Designing a minibinder against a CopY family repressor

A tryptophan, the only one in the site, sits at one end of a largely helical surface where oily side chains lie among charged ones. The target is a CopY family transcriptional repressor from Cellulosilyticum, and the binder is a 78-residue minibinder that meets it with two helices. Every structure and binding outcome here comes from a model, and none has been measured.

Target sequence: MDKQVKLSEAEWYIMNVLWENQKLEKDALELKQITKQLKEQTGWSSGTVRTMLLRLIDKGAVSVDQTTGVYKYSTLIDKERCVQEEASSFLERIYQGSISQFVACFAKKGKISKEEREEILQLINQMKEEE

Starting binder: SSMLSRLKLAFRLLSRAYPLAVKAGFSEEDVREIQRAVDKLARLIERVEGDGGDEEYRELLSRYRAFKRAYEERMRRR

Backbone model:
Amino acid sequence: MDKQVKLSEAEWYIMNVLWENQKLEKDALELKQITKQLKEQTGWSSGTVRTMLLRLIDKGAVSVDQTTGVYKYSTLIDKERCVQEEASSFLERIYQGSISQFVACFAKKGKISKEEREEILQLINQMKEEE
Amino acid sequence: SSMLSRLKLAFRLLSRAYPLAVKAGFSEEDVREIQRAVDKLARLIERVEGDGGDEEYRELLSRYRAFKRAYEERMRRR
């Protein structure tokens, strides 16, 4: 299953509330409950939280259930899978592009010390061995 | 996990490379690219492990953030 969902930092706060609620096997949450849980960390209004929930629904990350007469929100994506996929994708870019480009940039521009160069090369070698 | 270990190793490399790139006179674009990568690695590490990361990681993150703040203040004054 391919993921398309990328979470902004703000959206992460909301998803984490939903993921923690699911982990505790509690009933799906209403807007007021989500807003209350985020109040101290963010200070966000219920209107701001609602806007982000709508975006998360559009992204396929959140579902809403209104069969009980009130809107109840649940997550559609798994936290560990989401983090793992994002981290794996980002690490791939670092290993394929950024590390090689680093070495080239230091070689082109670098009037860095021998010790500083060896430190960087040592870390690059460790990363290659971790593959 | 092996993913966390790889994230932290990439963080060690890039957080160390950031001040060296500034010292070596890399362009603002190159420095910001490194900065964005370090910031994203920090977010990913904290999402996997939480704020209770090991002492080495916390020390490196603190040094990186202090250097980043000083650098950004200097560039803002231009």
């Amino acid at each position: 299953m391919d993921k398309q969902v990328k979470l902004s930092e703000a959206e992460w706060y909301i998803m984490n509330v939903l993921w923690e609620n699911q982990k505790l096997e509690k009933d799906a949450l209403e807007l007021k409950q989500i807003t209350k849980q985020l109040k101290e960390q963010t200070g966000w209004s219920s209107g701001t939280v609602r806007t982000m929930l709508l975006r998360l629904i559009d992204k396929g990350a959140v579902s809403v259930d209104q069969t009980t007469g009130v809107y109840k929100y649940s997550t559609l994506i798994d936290k560990e899978r989401c983090v793992q996929e994002e981290a794996s994708s980002f690490l791939e870019r670092i290993y394929q592009g950024s590390i090689s480009q680093f070495v080239a940039c230091f070689a082109k521009k670098g009037k860095i010390s021998k010790e500083e160069r060896e430190e960087i090369l040592q870390l690059i070698n460790q990363m290659k061995e971790e593959e | 996990s092996s993913m966390l270990s790889r994230l932290k190793l990439a963080f060690r490399l890039l957080s160390r490379a950031y001040p060296l790139a500034v010292k070596a006179g890399f362009s603002e674009e190159d420095v910001r690219e490194i900065q964005r990568a370090v910031d994203k690695l920090a977010r990913l590490i904290e999402r996997v492990e939480g704020d209770g990361g090991d002492e080495e990681y916390r020390e490196l993150l603190s040094r990186y953030r202090a250097f980043k703040r000083a650098y950004e203040e200097r560039m803002r004054r231009r």

Each design alters the parent sequence, meaning the best binder so far, and is compared with it. Changes are always in the binder and come in pairs, so their separate effects are usually uncertain.

Design 1. R12G+A37F changes both helices. R12, in the first, rests on target L123, while A37, in the second, only grazes target F90. The pair is a predicted loss for binding. F37 reaches target F90, I94 and S98, but G12 has no steady contact. Glycine also tends to destabilize helices, which may outweigh the added packing.

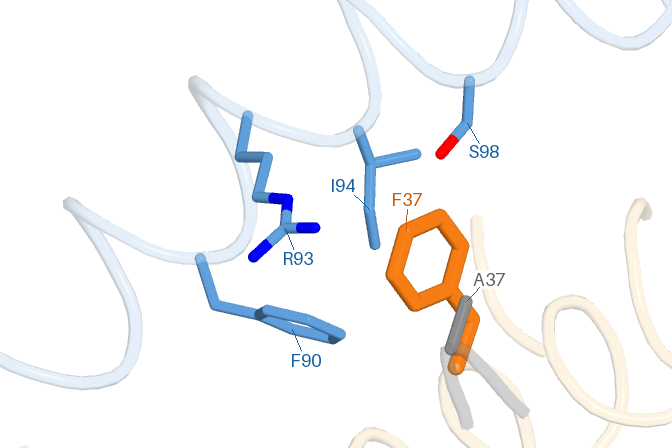
A37F near target F90, I94 and S98, with the old side chain gray, the new one orange and target residues blue. These views use one predicted model apiece and draw its polar contacts as dashes; the text counts only contacts that most of the models share.

Design 2. G25A+L41M alters a loop glycine with no steady contact and a second-helix leucine lying against target F90 and I94. Predicted affinity falls relative to the parent sequence. A25 brushes target K109 and K111, and M41 keeps F90 but loses I94. Flexible methionine may fit less snugly, or the loop may need glycine's freedom.

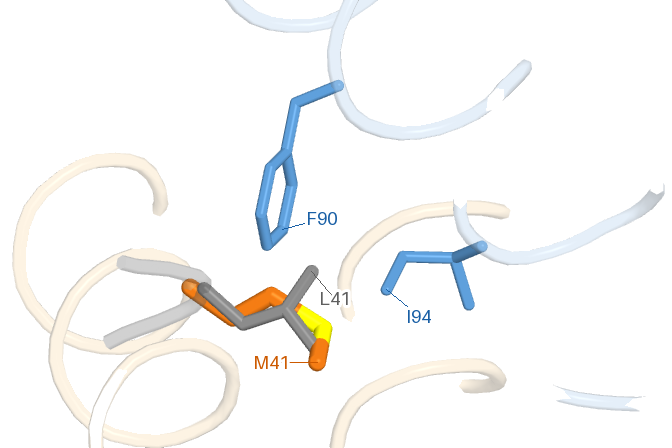
L41M beside target F90 and I94.

Design 3. K23H+L41F replaces the lysine that forms a salt bridge with target E116, along with the same leucine on target F90 and I94. Put simply, the binder is expected to stick far less tightly. The model cannot place it reliably, so the new contacts are unknown. Together with design 2, this hints that position 41 prefers leucine's shape.

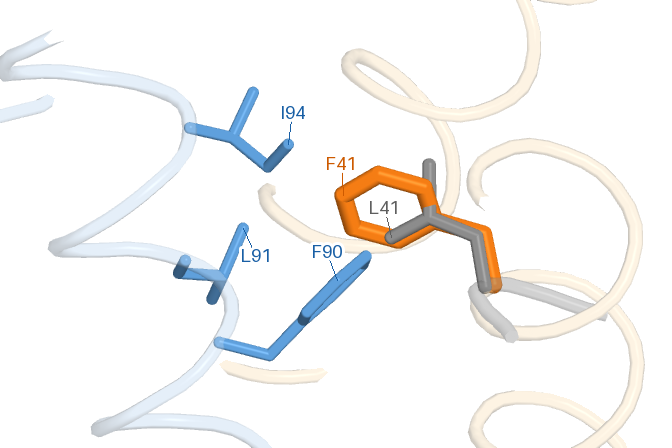
L41F with target F90, L91 and I94.

Design 4. A37H+R47Y changes the alanine near target F90 and a second-helix arginine that touches target W12 and V83 and pairs with E86. This is a predicted gain for binding, and it becomes the parent sequence. H37 packs against target F90, while Y47 meets W12, N16 and V83. Ring packing at either position may more than repay the lost salt bridge.

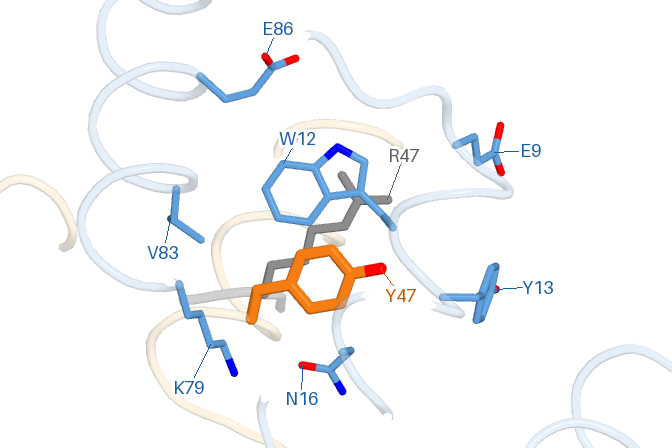
R47Y among target W12, N16, V83 and E86.

Design 5. L20H+L44N replaces a leucine in each helix. L20 contacts target F106, I112, E116 and I120, and L44 contacts target E86, A87 and F90. Computed affinity drops sharply, and no dependable binding arrangement emerges. Burying polar groups on these largely oily patches probably costs contact with water while returning little.

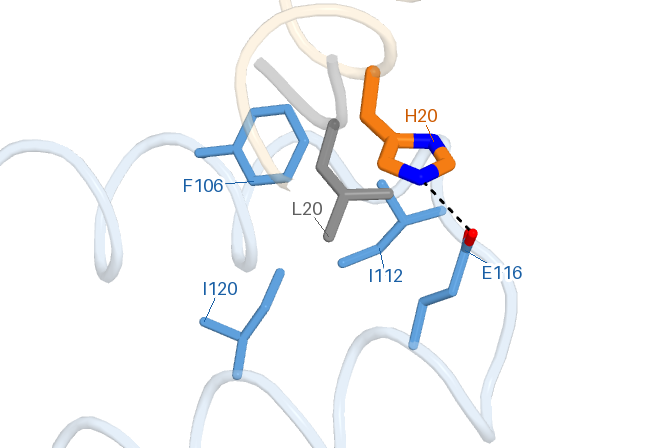
L20H with target F106, I112, E116 and I120.

Design 6. L13E+A21R falls within the first helix. L13 nestles among target I99, I120, L123, I124 and M127, whereas A21 just reaches target F106. The binder is predicted to hold much less tightly, and its position becomes uncertain. A negative charge in that hydrophobic pocket is the likeliest cause, though the bulky arginine could contribute.

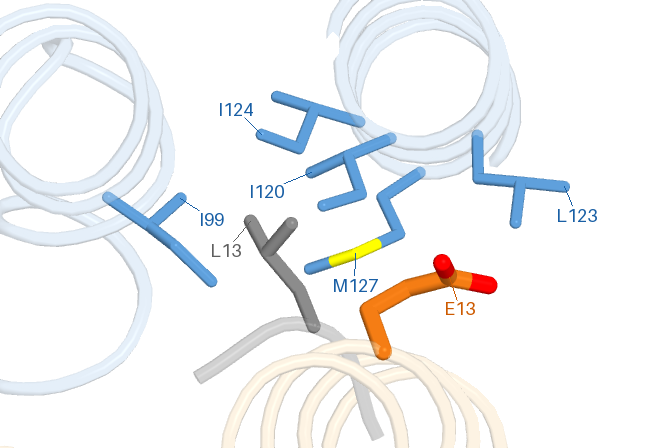
L13E among target I99, I120, L123, I124 and M127.

Design 7. R6L+L7I changes neighbors early in the first helix. R6 leans on target L91, and L7 on target A87 and L91. The result is a large predicted loss, with no trustworthy complex to inspect. Isoleucine is as oily as leucine but branches nearer the backbone, which may spoil the fit. Losing the arginine could matter too.

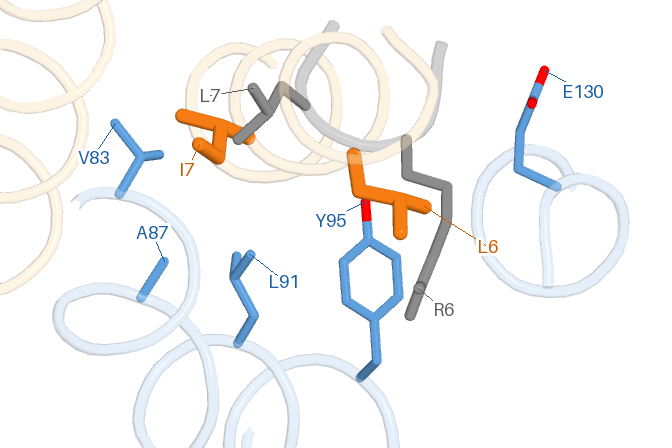
R6L+L7I near target A87, L91 and Y95.

Design 8. S5V+K23T alters a serine at the fringe of target E130 and the lysine that touches target I112 and pairs with E116. Modelled affinity roughly matches that of the parent sequence, which stays in place. V5 packs against target E130, T23 has no steady contact, and binder R12 gains a hydrogen bond to target Q126. The salt bridge appears dispensable, or these gains offset it.

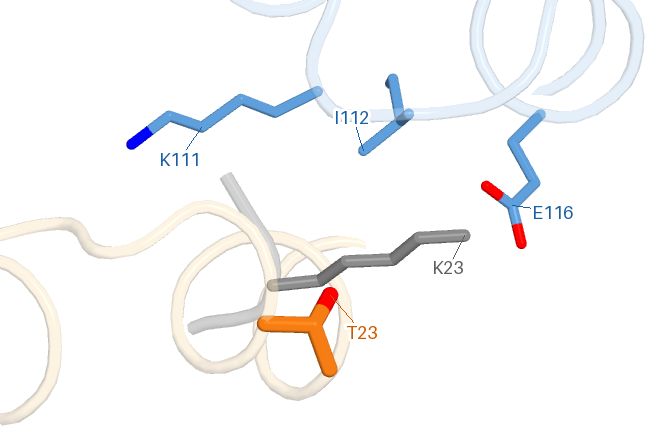
K23T near target K111, I112 and E116.

Design 9. L7I+L20E revisits the leucine on target A87 and L91 and the one on target F106, I112, E116 and I120. The binder is expected to grip far more weakly, and the model finds no convincing placement. Glutamate would put a charge on an oily patch beside the target's own negative E116. L7I also remains suspect, since both designs containing it fare badly.

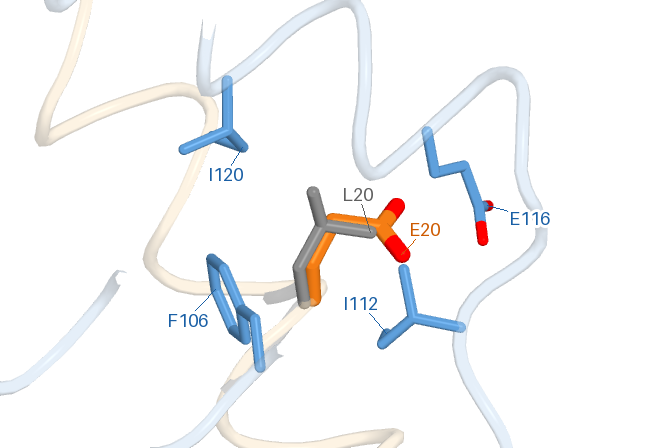
L20E laid onto the parent sequence's pose, with target F106, I112, E116 and I120.

Design 10. K40E+Y47E changes the second helix, where K40 touches target F90 and pairs with E86, and Y47 covers target W12, N16 and V83. This is a predicted loss for binding. E47 keeps W12 and V83, hydrogen-bonds to N16 and forms a salt bridge with target K79. However, E40 now sits near the like charge of E86, and binder R43 loses its salt bridge to target E9. Repulsion and the missing ring may outweigh the new bonds.

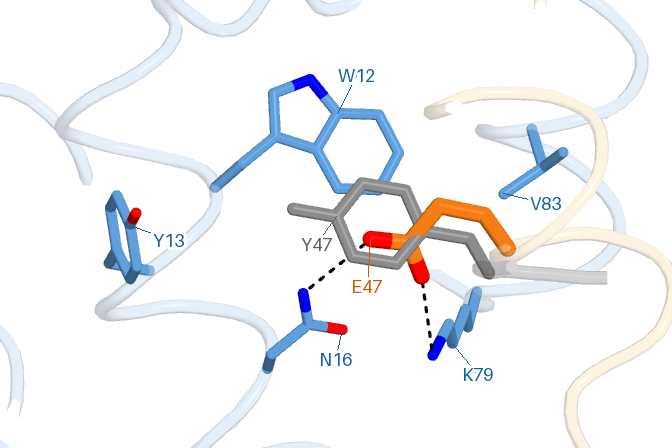
Y47E with target W12, N16, K79 and V83.

Design 11. L7Q+L44Y replaces the leucines flanking target A87, of which L7 also touches target L91, and L44 target E86 and F90. Predicted affinity falls steeply, leaving no reliable picture of the contacts. Glutamine may be too polar for this patch, and tyrosine too large.

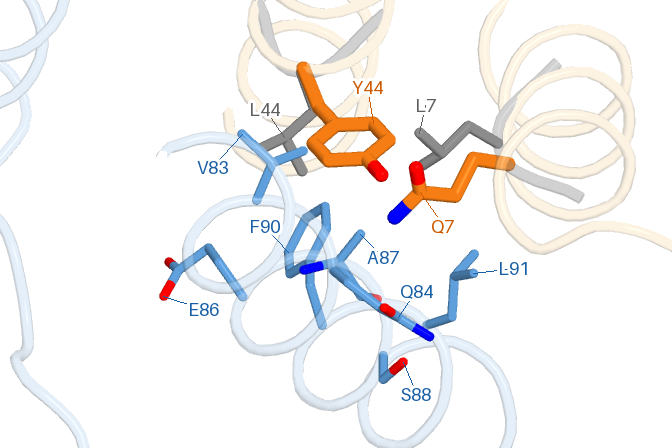
L7Q+L44Y laid onto the parent sequence's pose, around target E86, A87, F90 and L91.

Design 12. A21E+Y47F changes the alanine bordering target F106 and the tyrosine on target W12, N16 and V83. The binder is predicted to stick about as before, so neither change is kept. E21 packs against F106, while F47 retains W12 and V83 but loses N16. The ring at position 47 seems to matter more than its hydroxyl.

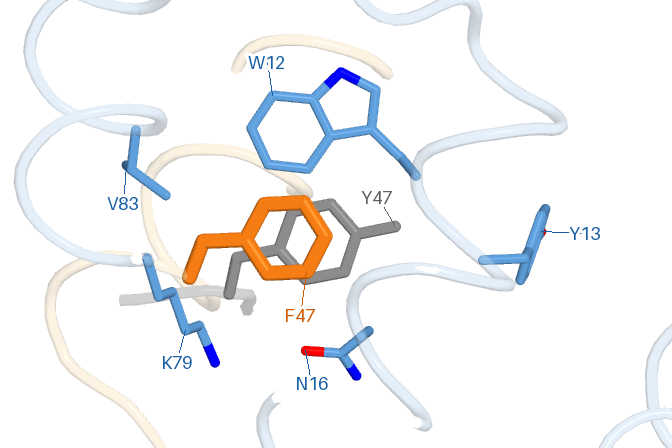
Y47F with target W12, N16 and V83.

Design 13. L14F+R16A alters the middle of the first helix. L14 touches target F102, and R16 lies against target I120 and forms a salt bridge with E119. The pair is a predicted gain and becomes the parent sequence. F14 spans target I94, S98 and F102, binder L13 also contacts F102, and A16 only skims the surface. Fuller hydrophobic packing plausibly outweighs an exposed ion pair.

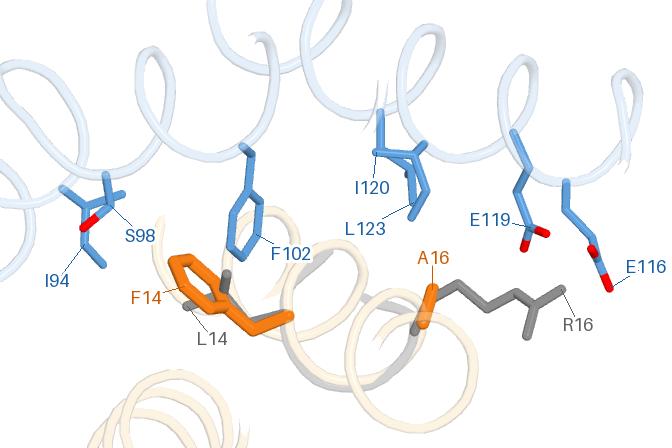
L14F+R16A with target I94, S98, F102, E119 and I120.

Design 14. I34A+L44V shortens two second-helix side chains. I34 rests on target F102, and L44 on target E86, A87 and F90. Computed affinity falls far below that of the parent sequence. A34 still touches F102, but V44 keeps only A87, and binder L13 loses F102. Smaller residues probably leave gaps where the binder should cover the target's aromatic rings.

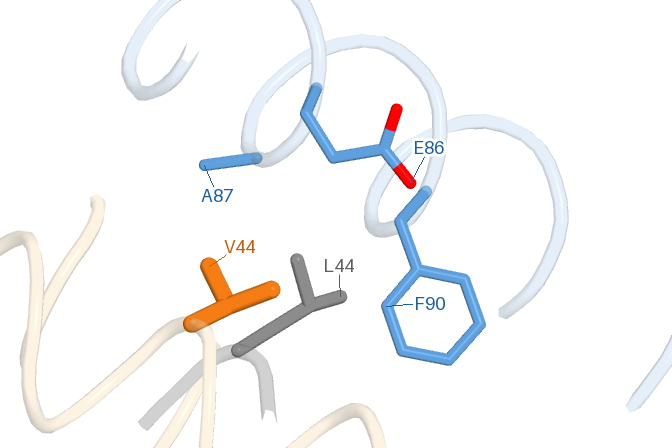
L44V with target E86, A87 and F90.

Design 15. M3L+V48M changes a methionine on target Q84 and A87 and a second-helix valine that scarcely reaches target V83. The binder is expected to stick more tightly, and both changes enter the parent sequence. L3 keeps the same partners, M48 packs against V83, and binder A10 gains target M127. Methionine's longer reach at position 48 may help, although leucine could also seat better at position 3.

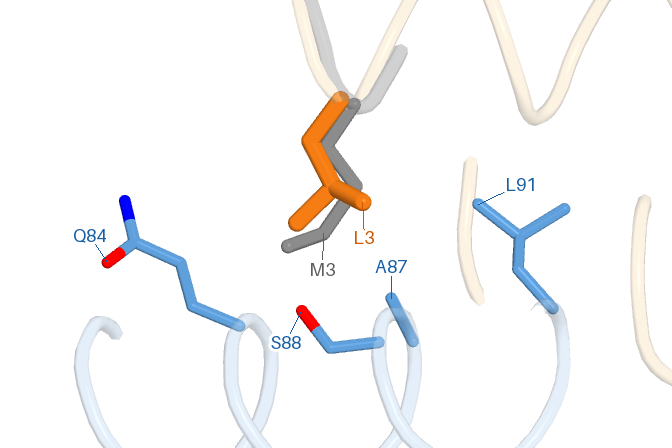
M3L with target Q84, A87, S88 and L91.

Design 16. L9F+A16G alters the first-helix leucine on target Q126, M127 and E130 and the alanine skimming target E119, I120 and L123. This is a large predicted loss. F9 retains only E130, and G16 has no steady contact. Binder L13 also loses target I120, and binder F14 loses target S98 and F102. A bulky ring or a glycine-weakened helix may unseat this whole stretch.

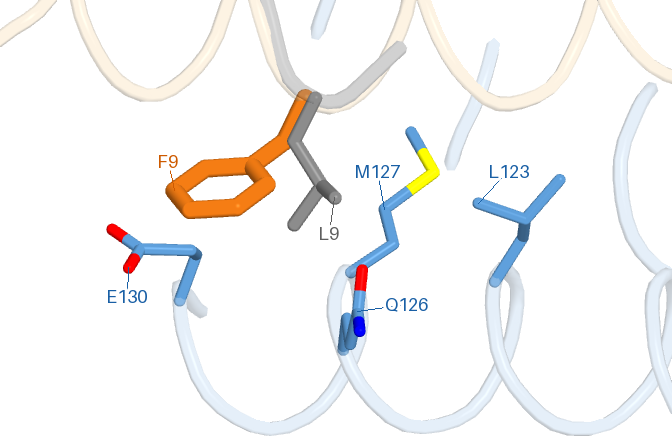
L9F with target L123, Q126, M127 and E130.

Design 17. L9M+F14W changes that same leucine and the phenylalanine across target I94, S98 and F102. Modelled affinity decreases, despite new hydrogen bonds from binder S1 and S5 to target E130. M9 loses E130, and W14 keeps I94 and S98 but loses F102. Tryptophan may be too large to settle where phenylalanine does.

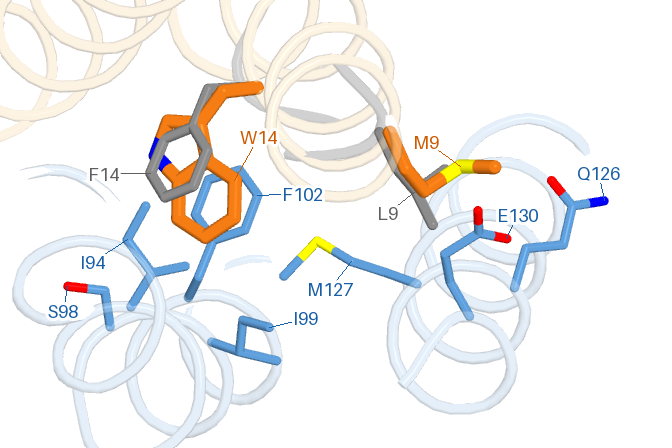
L9M+F14W with target I94, S98, F102, Q126, M127 and E130.

Design 18. L20D+Y47Q replaces the leucine on target F106, E116 and I120 and the tyrosine on target W12, N16, K79 and V83. The binder is predicted to hold far less tightly. D20 keeps only F106, Q47 keeps only V83, and binder L13 loses target I120. Short, charged aspartate probably suits this patch poorly, echoing the other polar replacements of L20, and glutamine offers no ring to lay against W12.

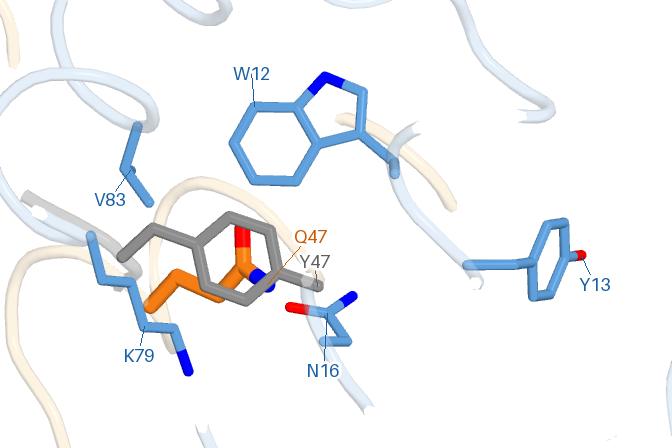
Y47Q with target W12, N16, K79 and V83.

The best binder is design 15, which carries M3L+L14F+R16A+A37H+R47Y+V48M. Its predicted binding is far better than that of the starting binder, and the model is confident about its interface.

Final binder: SSLLSRLKLAFRLFSAAYPLAVKAGFSEEDVREIQRHVDKLARLIEYMEGDGGDEEYRELLSRYRAFKRAYEERMRRR

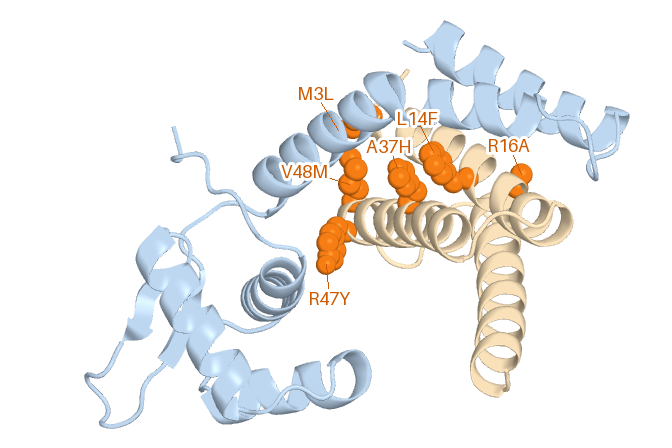
The final complex, with the target pale blue, the binder pale orange and side chains that differ from the start as orange spheres.

The predictions favor closely fitted hydrophobic side chains. On the binder's first helix, that means L7 against target A87 and L91, L9 against M127, L13 in the pocket around I120 and I124, F14 across I94 and F102, and L20 on F106 and I120. On the second, they favor L41 and L44 around target F90, with I34 on F102. They also favor an aromatic ring at position 47 against target W12, and lysine over glutamate at position 40, facing target E86. The binder's L3, H37 and M48 belong to improved pairs, though their individual worth is unresolved.

Salt bridges from binder positions 16, 23 and 47 appear negotiable. The predictions argue against polar or charged groups at binder positions 7, 13, 20 and 44, against glycine within the first helix, and against resizing the leucines at positions 9, 41 and 44.